# An antibody Fv against a Catenulispora acetyltransferase

The Fv covered a stretch of the acetyltransferase where exposed strands met a proline-edged helical patch, with charged side chains around the rim. All structures and binding outcomes here were computed from models of the complex, not measured.

Target: MSDVASGEVTVVDNKERHQYEAHLDGALAGVLTYTVRDGVAVLPHTGVQPRYEGRGIGGRLAKAALDDARAQDLKVAPWCPFIAAYIEKNPEYADLVVAD

Starting Fv: VH: EVKLHQSGAELVNPGASVKISCKAPGYTSDDEILEWVKQRPGHGLEWIGEIFLSIGRKNYNEKFKDKATFTADTSSNTAYMQLSSLTSDDSAVYYCAKYDFYYWGQGTTVTVSS VL: DIELTQSPSSMYASLGERVTITCKASQDINSLINWFQQKPGKSPKTLIYHTDDLMDGVPSRFSGSGSGQDYSLIISSLEFEDMGIYYCLQYFKRPLTFGGGTKLELK

Predicted starting complex, target first:
Amino acid sequence: MSDVASGEVTVVDNKERHQYEAHLDGALAGVLTYTVRDGVAVLPHTGVQPRYEGRGIGGRLAKAALDDARAQDLKVAPWCPFIAAYIEKNPEYADLVVAD
Amino acid sequence: EVKLHQSGAELVNPGASVKISCKAPGYTSDDEILEWVKQRPGHGLEWIGEIFLSIGRKNYNEKFKDKATFTADTSSNTAYMQLSSLTSDDSAVYYCAKYDFYYWGQGTTVTVSS
Amino acid sequence: DIELTQSPSSMYASLGERVTITCKASQDINSLINWFQQKPGKSPKTLIYHTDDLMDGVPSRFSGSGSGQDYSLIISSLEFEDMGIYYCLQYFKRPLTFGGGTKLELK
Repeated sequence: MSDVASGEVTVVDNKERHQYEAHLDGALAGVLTYTVRDGVAVLPHTGVQPRYEGRGIGGRLAKAALDDARAQDLKVAPWCPFIAAYIEKNPEYADLVVAD
Repeated sequence: EVKLHQSGAELVNPGASVKISCKAPGYTSDDEILEWVKQRPGHGLEWIGEIFLSIGRKNYNEKFKDKATFTADTSSNTAYMQLSSLTSDDSAVYYCAKYDFYYWGQGTTVTVSS
Repeated sequence: DIELTQSPSSMYASLGERVTITCKASQDINSLINWFQQKPGKSPKTLIYHTDDLMDGVPSRFSGSGSGQDYSLIISSLEFEDMGIYYCLQYFKRPLTFGGGTKLELK
């Protein structure tokens, strides 16, 4: 039973596991997985642990992944329904979405 | 602590429809996905599809797109799955699940008389 | 659709025995696989998510491993309470698909 964290979330790119990780006071709170192929970042899954739901962690992961894709000149394939919905709500990322 | 509460068992006639409910706790993020799963003896577990409770976005397994219809009532945090044109193949236990299947409902048994 | 082939479909094992259940995917699923246990009359219970992450309250004798197309659930020392049916699930690509199940019975 750890105390509730201060609300500060850090997002890191775990290149070994091919996922972005959200950490809240050192505890893993959520992940966004990826596979990069031919200039496209396929984003198949976003998962936030139940005890950390309601804190915007999924959105923080999505933002980090999409901003990084833009910085790396990658397109994205939002196979994960959460990321697809996030892009729908944040159309500044629409230009990243690969057709097909 | 998180409980998914499904409606009770159903005995129905062939050709009829049935509507199964799944009541989830309140939302913890902007988009929450509720999964629907079918289980028949000898056929294991089959993913029927999913619905985003807050926005109503739906993904159906192609096998079930003409069988199942998902709806939700966000004011009561209740999701529904309607099964239509029932046959004996639809006799099964149906589950809802949430948080990447971390929590499962207790199951709803549907029996199609024949 | 991504097919998951579980092996074996059923098995008998003795108390204290190491048990290995495999799940082979028809394509690379990038470690996006969960494992479930189901006892008669009960809902499935998630044991392991994301290949090897143990759910809270699941005994440490359970573990998972694998990558690419090949994944395993391991019970290091079988206990009586471990009898039931085990399923794998991939969530790399829609539609989500389950393995056919492995029934584990006491020898």

HC and LC mark the antibody's heavy and light chains, each numbered sequentially; residues without a prefix belong to the target. At the start, LC lay across R17, T33, P44, H45 and W79, while HC reached H45, P50, E53 and the helix running from P81 to K89.

## The HC loops near H45, P50 and P81

HC D100S, in CDR-H3, replaced an aspartate that hydrogen-bonded to H45. Judged against the running best, still the starting Fv, it made no real change to predicted binding and was not kept. The serine only grazed H45 and T46, so the carboxylate seemed dispensable.

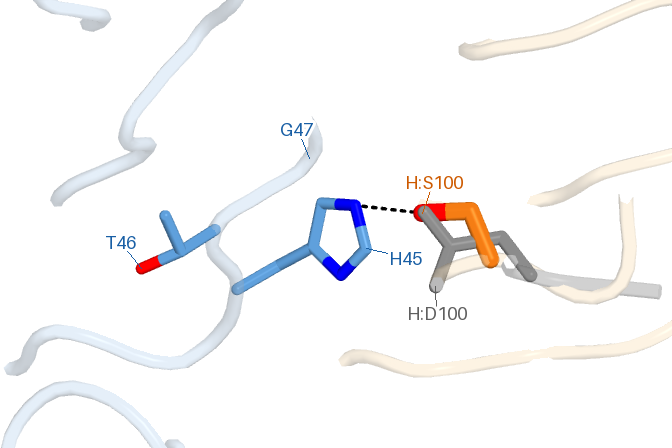
HC D100S beside target H45, T46 and G47, with the old side chain gray, the new one orange and target residues blue. Throughout, dashed lines are the polar contacts of just the one model drawn; a bond that most other predictions lack is treated as absent in the text.

HC Y102R removed a ring that rested on P50. The computed binding call was essentially unchanged. Arginine brushed V48 and P50, and the neighbouring HC Y103 may have covered the proline well enough.

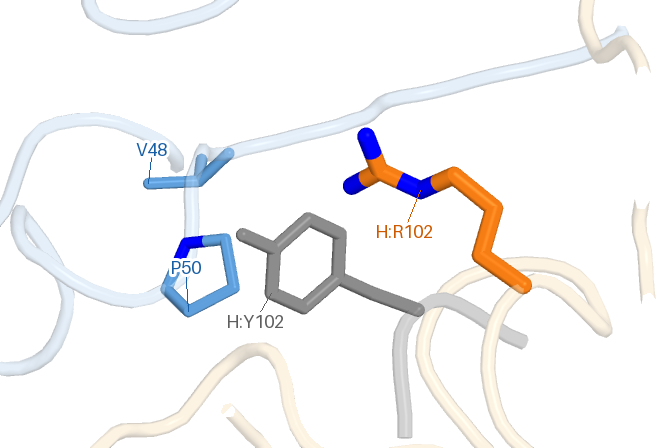
HC Y102R with target V48 and P50.

HC E50N altered a CDR-H2 glutamate in only marginal contact with P81. Predicted binding fell sharply, and the complex could not be modelled reliably. So light a contact did not explain the loss.

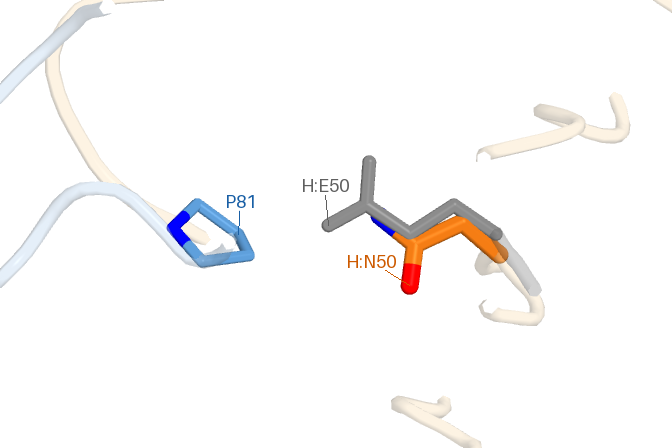
HC E50N near target P81, with the variant laid onto the earlier design's pose.

## The strand face and its flanks

HC Y103P, LC L32Y and LC F92V came together. The old tyrosine lay against P50, the leucine against T33, P44 and H45, and the phenylalanine against P44 and W79. This variant was expected to bind far less avidly than the running best, and it had no trustworthy pose. Hydrophobic contacts may have suffered on both chains, but no edit could be singled out.

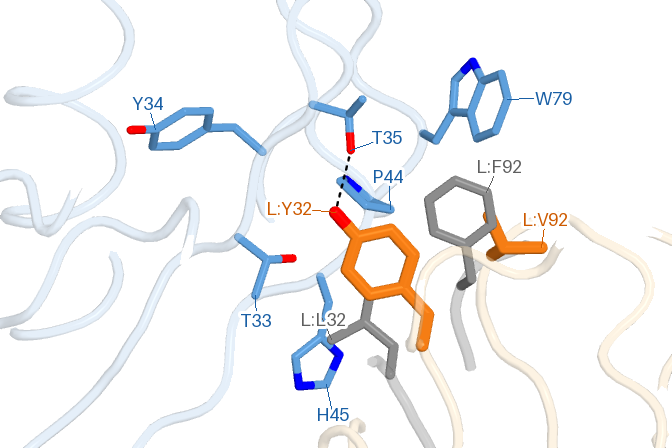
LC L32Y and F92V among target T33, T35, P44, H45 and W79.

HC Y99N, paired with HC D100S, replaced a ring lying against P50 and E53 along with the aspartate bonded to H45. The model left the interface about as strong as before. Asparagine hydrogen-bonded to E53, perhaps offsetting the lost packing, while serine again skimmed H45 and T46.

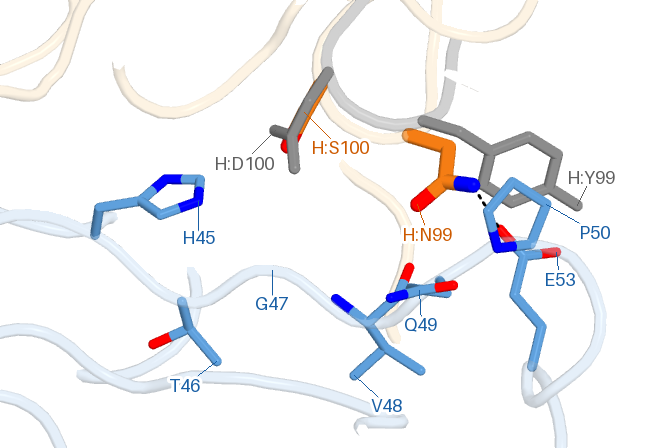
HC Y99N and D100S with target H45, T46, P50 and E53.

LC L32S and F92Y revisited the leucine over T33, P44 and H45 and the ring against P44 and W79. The predicted grip loosened greatly, leaving the placement uncertain. Both edits added a hydroxyl to a largely nonpolar patch, a plausible cost, though their effects were not separated.

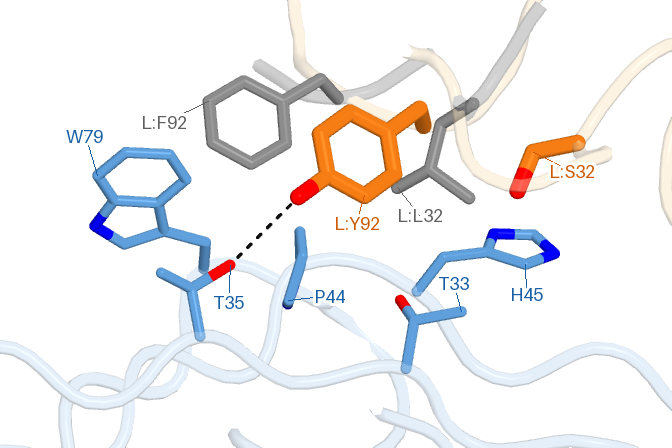
LC L32S and F92Y with target T33, P44, H45 and W79.

## CDR-H1, CDR-H2 and the helical patch

HC S29E lengthened a serine at the fringe of E53 and G54. It conferred no appreciable change in predicted binding. The glutamate settled against G54, but a second acid near E53 may have cancelled any benefit.

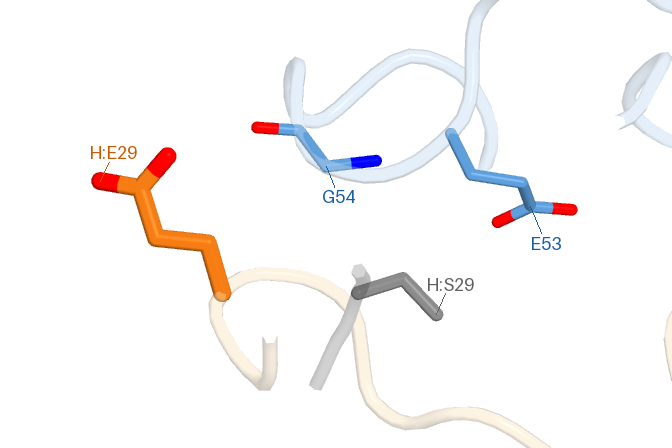
HC S29E beside target E53 and G54.

HC D30F, HC I55F and LC L32Y put aromatic rings in place of an aspartate faintly touching K89, an isoleucine against A85 and the leucine on the strand face. The computed call was much weaker binding, without a dependable pose. Crowding was one possible reason; LC L32Y had now appeared in two heavy losses, though never alone.

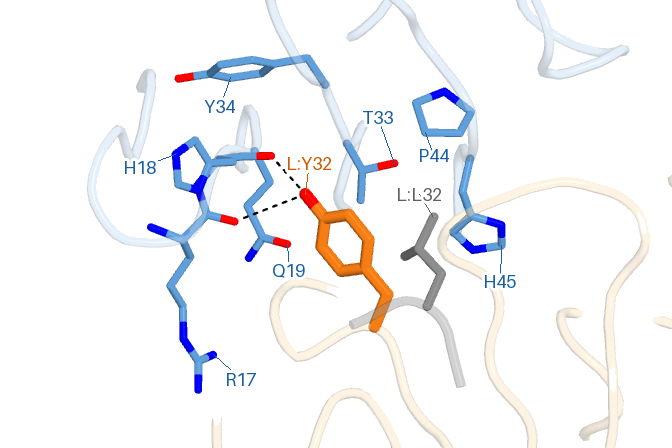
LC L32Y with target T33, Y34, P44 and H45.

HC F52L trimmed a CDR-H2 ring that pressed against P81 and F82. Predicted binding rose greatly, and this variant became the running best. Leucine made only light contact with P81 and A85, while HC Y99 gained a hydrogen bond to E53. The smaller side chain probably let the Fv seat more comfortably against the helix.

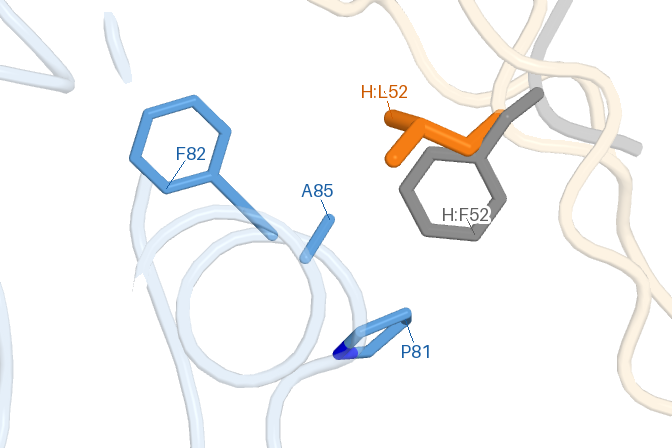
HC F52L against target P81, F82 and A85.

## The LC side near R17

LC S31Y and M55L changed residues that had no consistent contact with the target. The variant was expected to bind less avidly than the running best. Tyrosine reached R17, while the new leucine stayed clear of the target. LC L32 picked up H45 and LC H50 bonded to Q19, but LC N30 lost its hydrogen bond to T35, suggesting an unhelpful shift of CDR-L1.

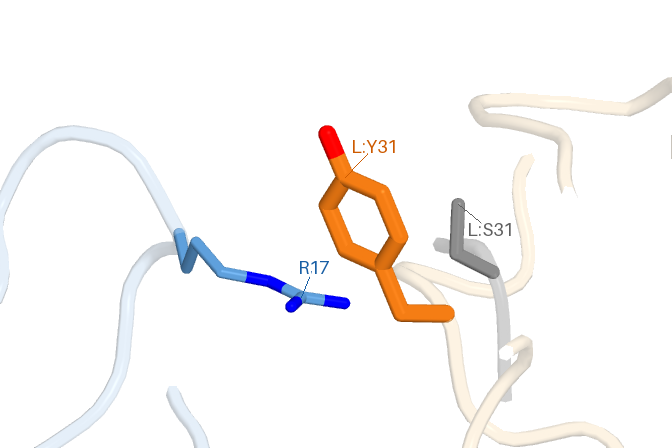
LC S31Y beside target R17.

LC S31Y was then made alone, replacing the same non-contacting serine. The model again said the interface weakened, so this edit sufficed for a loss. Here the tyrosine found no lasting partner, and the contacts offered no explanation.

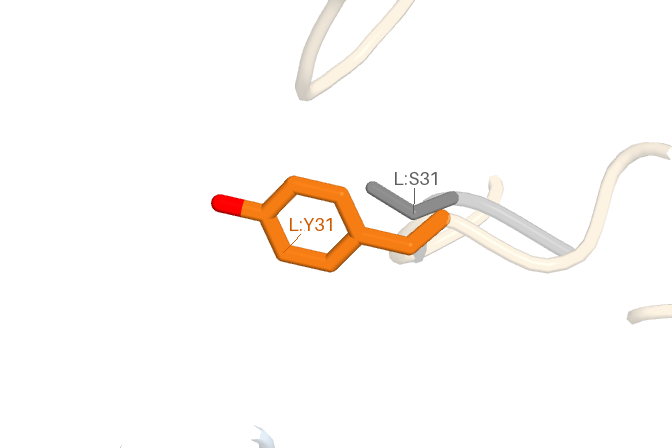
LC S31Y, with no target residue close enough to be drawn.

HC E50I, LC D53W and LC Y91E replaced the glutamate at the edge of P81, an aspartate salt-bridged to R17 and a ring against H45. The predicted grip loosened. Isoleucine lay against P81, and the new glutamate met and hydrogen-bonded to H45. Tryptophan left R17 for target residues 28–31 and 47–49. HC gained packing on P81, F82 and E88, but HC Y99 lost P50 and its bond to E53. The Fv had apparently shifted, gaining less than it surrendered.

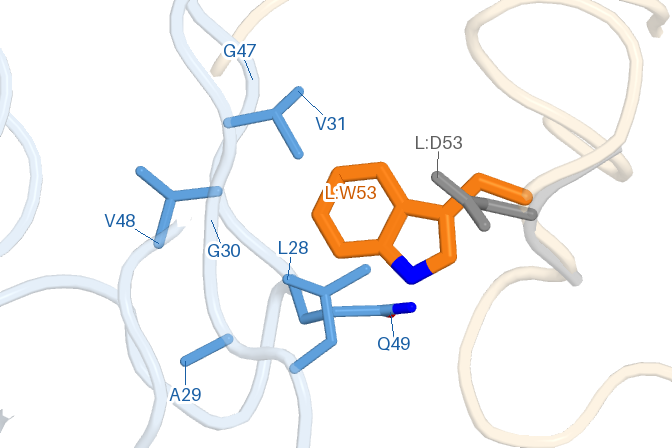
LC D53W with target L28–V31 and G47–Q49, with the old binder laid onto the new pose.

## CDR-H3 and its neighbours

HC Y99N was combined with LC S31Y. The old tyrosine lay against P50 and E53 and bonded to the latter; the serine had no regular partner. Against the running best, the pair diminished predicted binding. Asparagine kept the E53 bond without the packing, and LC Y31 again found no partner, although LC L32 gained H45 and LC H50 gained Q19. LC S31Y could have accounted for the loss by itself.

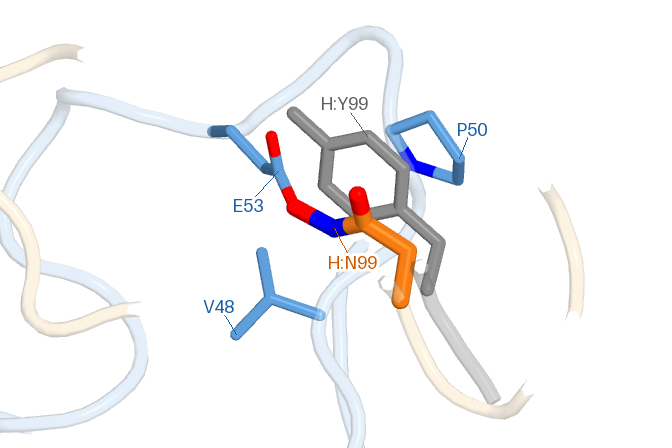
HC Y99N with target V48, P50 and E53.

HC D100T and LC L32T replaced the aspartate that touched and bonded to H45 and the leucine over T33 and P44. The computed call was weaker binding. Both threonines lay against H45, and HC Y99 turned to it as well, abandoning P50 and E53, while HC I33 gained F82. Gathering around the histidine seemed poor compensation for leaving its flanks.

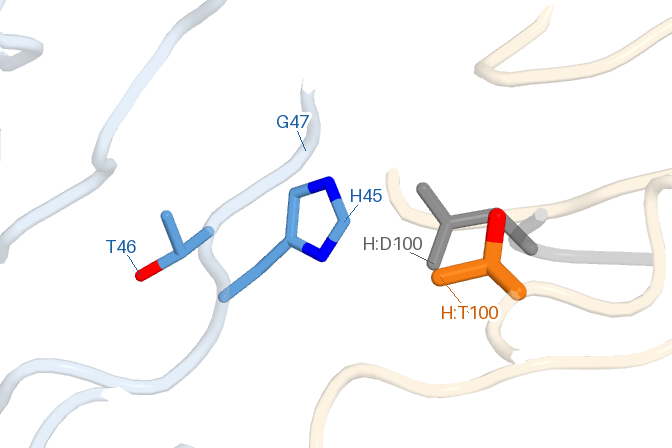
HC D100T with target H45, T46 and G47.

HC I33K, HC Y99I and LC R94S changed an isoleucine and an arginine that both rested on P81, plus the tyrosine at P50 and E53. Predicted binding dropped steeply, and no credible pose emerged. Disturbing P81 from both chains while losing the tyrosine's hydroxyl may have been responsible, but the edits were not separated.

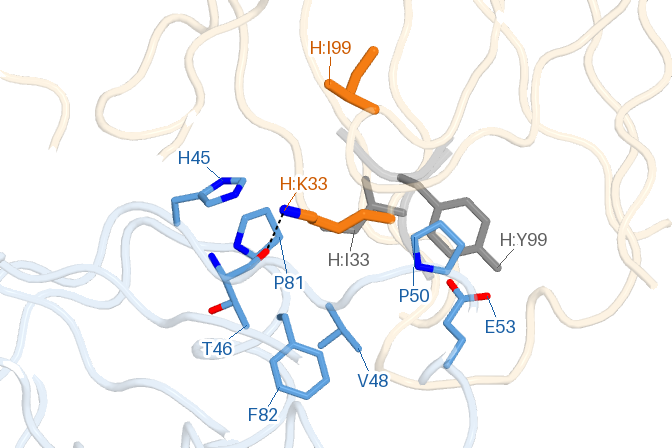
HC I33K and Y99I with target H45, P50, E53, P81 and F82.

## The HC contacts along the charged rim

HC I33T, S54D and D100S replaced the isoleucine on P81, a serine just within reach of K89 and the aspartate on H45. This variant was expected to bind more avidly, and it became the running best. Threonine still met P81, the new aspartate formed a salt bridge with K89, and serine hydrogen-bonded to H45. LC H50 also gained contact with R17 and a bond to Q19. The charge pair was an attractive explanation, since HC D100S had been neutral earlier, but it was never tested alone.

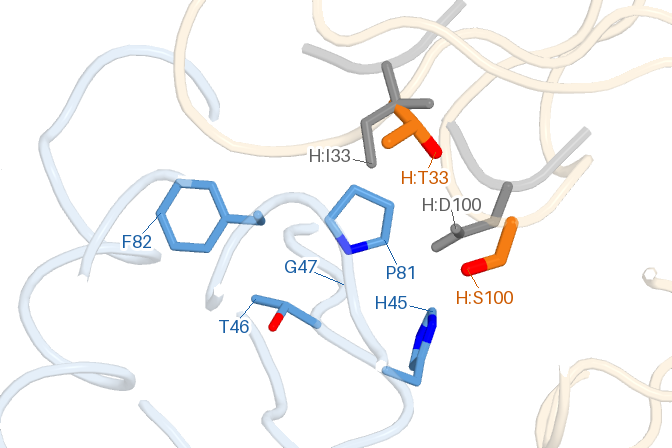
HC I33T and D100S with target H45, T46, P81 and F82.

HC T28K and D30E lengthened a threonine that grazed E53 and an aspartate that grazed G54, G56 and F82. The model said the interface strengthened, and both edits were carried forward. Lysine brushed E53 and G54, glutamate extended loosely along E53–G56 and F82, and HC Y27 lost contact with G54. A positive charge near E53 may have helped, but these faint contacts did not establish a cause.

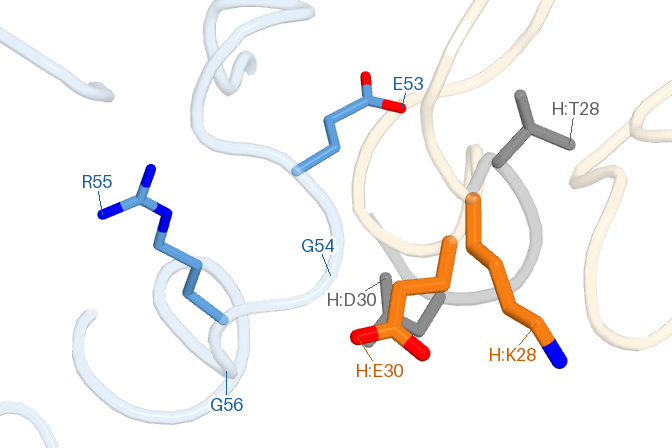
HC T28K and D30E along target E53, G54, R55 and G56.

## What the target wants

That variant was the overall best, with a confidently modelled interface and far better predicted binding than the start. It carried HC T28K, D30E, I33T, F52L, S54D and D100S, with LC unchanged.

Final Fv: VH: EVKLHQSGAELVNPGASVKISCKAPGYKSEDETLEWVKQRPGHGLEWIGEILLDIGRKNYNEKFKDKATFTADTSSNTAYMQLSSLTSDDSAVYYCAKYSFYYWGQGTTVTVSS VL: DIELTQSPSSMYASLGERVTITCKASQDINSLINWFQQKPGKSPKTLIYHTDDLMDGVPSRFSGSGSGQDYSLIISSLEFEDMGIYYCLQYFKRPLTFGGGTKLELK

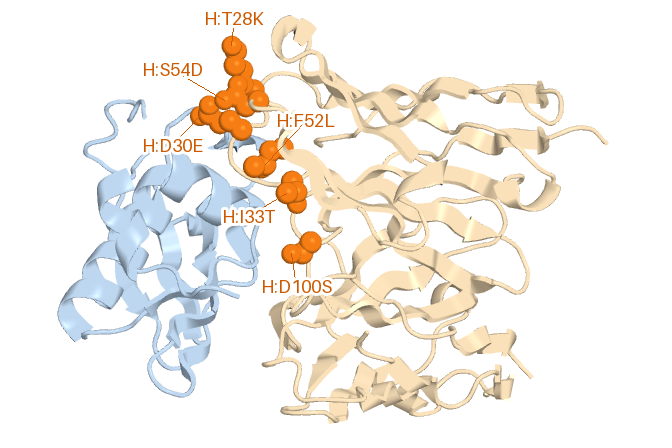
The final complex, with the target pale blue, the binder pale orange and side chains that differ from the start as orange spheres.

The predictions favored moderate bulk against P81 and F82. Leucine in place of phenylalanine at HC 52 was the only isolated gain, and threonine fitted at HC 33. On the strand face and beside W79, they favored keeping the hydrophobic LC L32 and F92, with LC Y91 against H45. A small hydrogen-bonding residue sufficed at HC 100, while HC Y103 covered P50 and HC Y99 ended up along G47–Q49.

Around the rim, the final model favored complementary charges: LC D52 and D53 for R17, HC K98 for E53 and HC R57 for E88. LC H50 added hydrogen bonds to R17 and Q19. The bridge from HC D54 to K89 did not show among the final contacts, so it was less certain.

The predictions argued against asparagine at HC 50 and tyrosine at LC 31, although neither original residue had much contact with the target. They also counselled leaving LC L32 alone, since every variant that changed it lost ground, albeit always alongside other edits.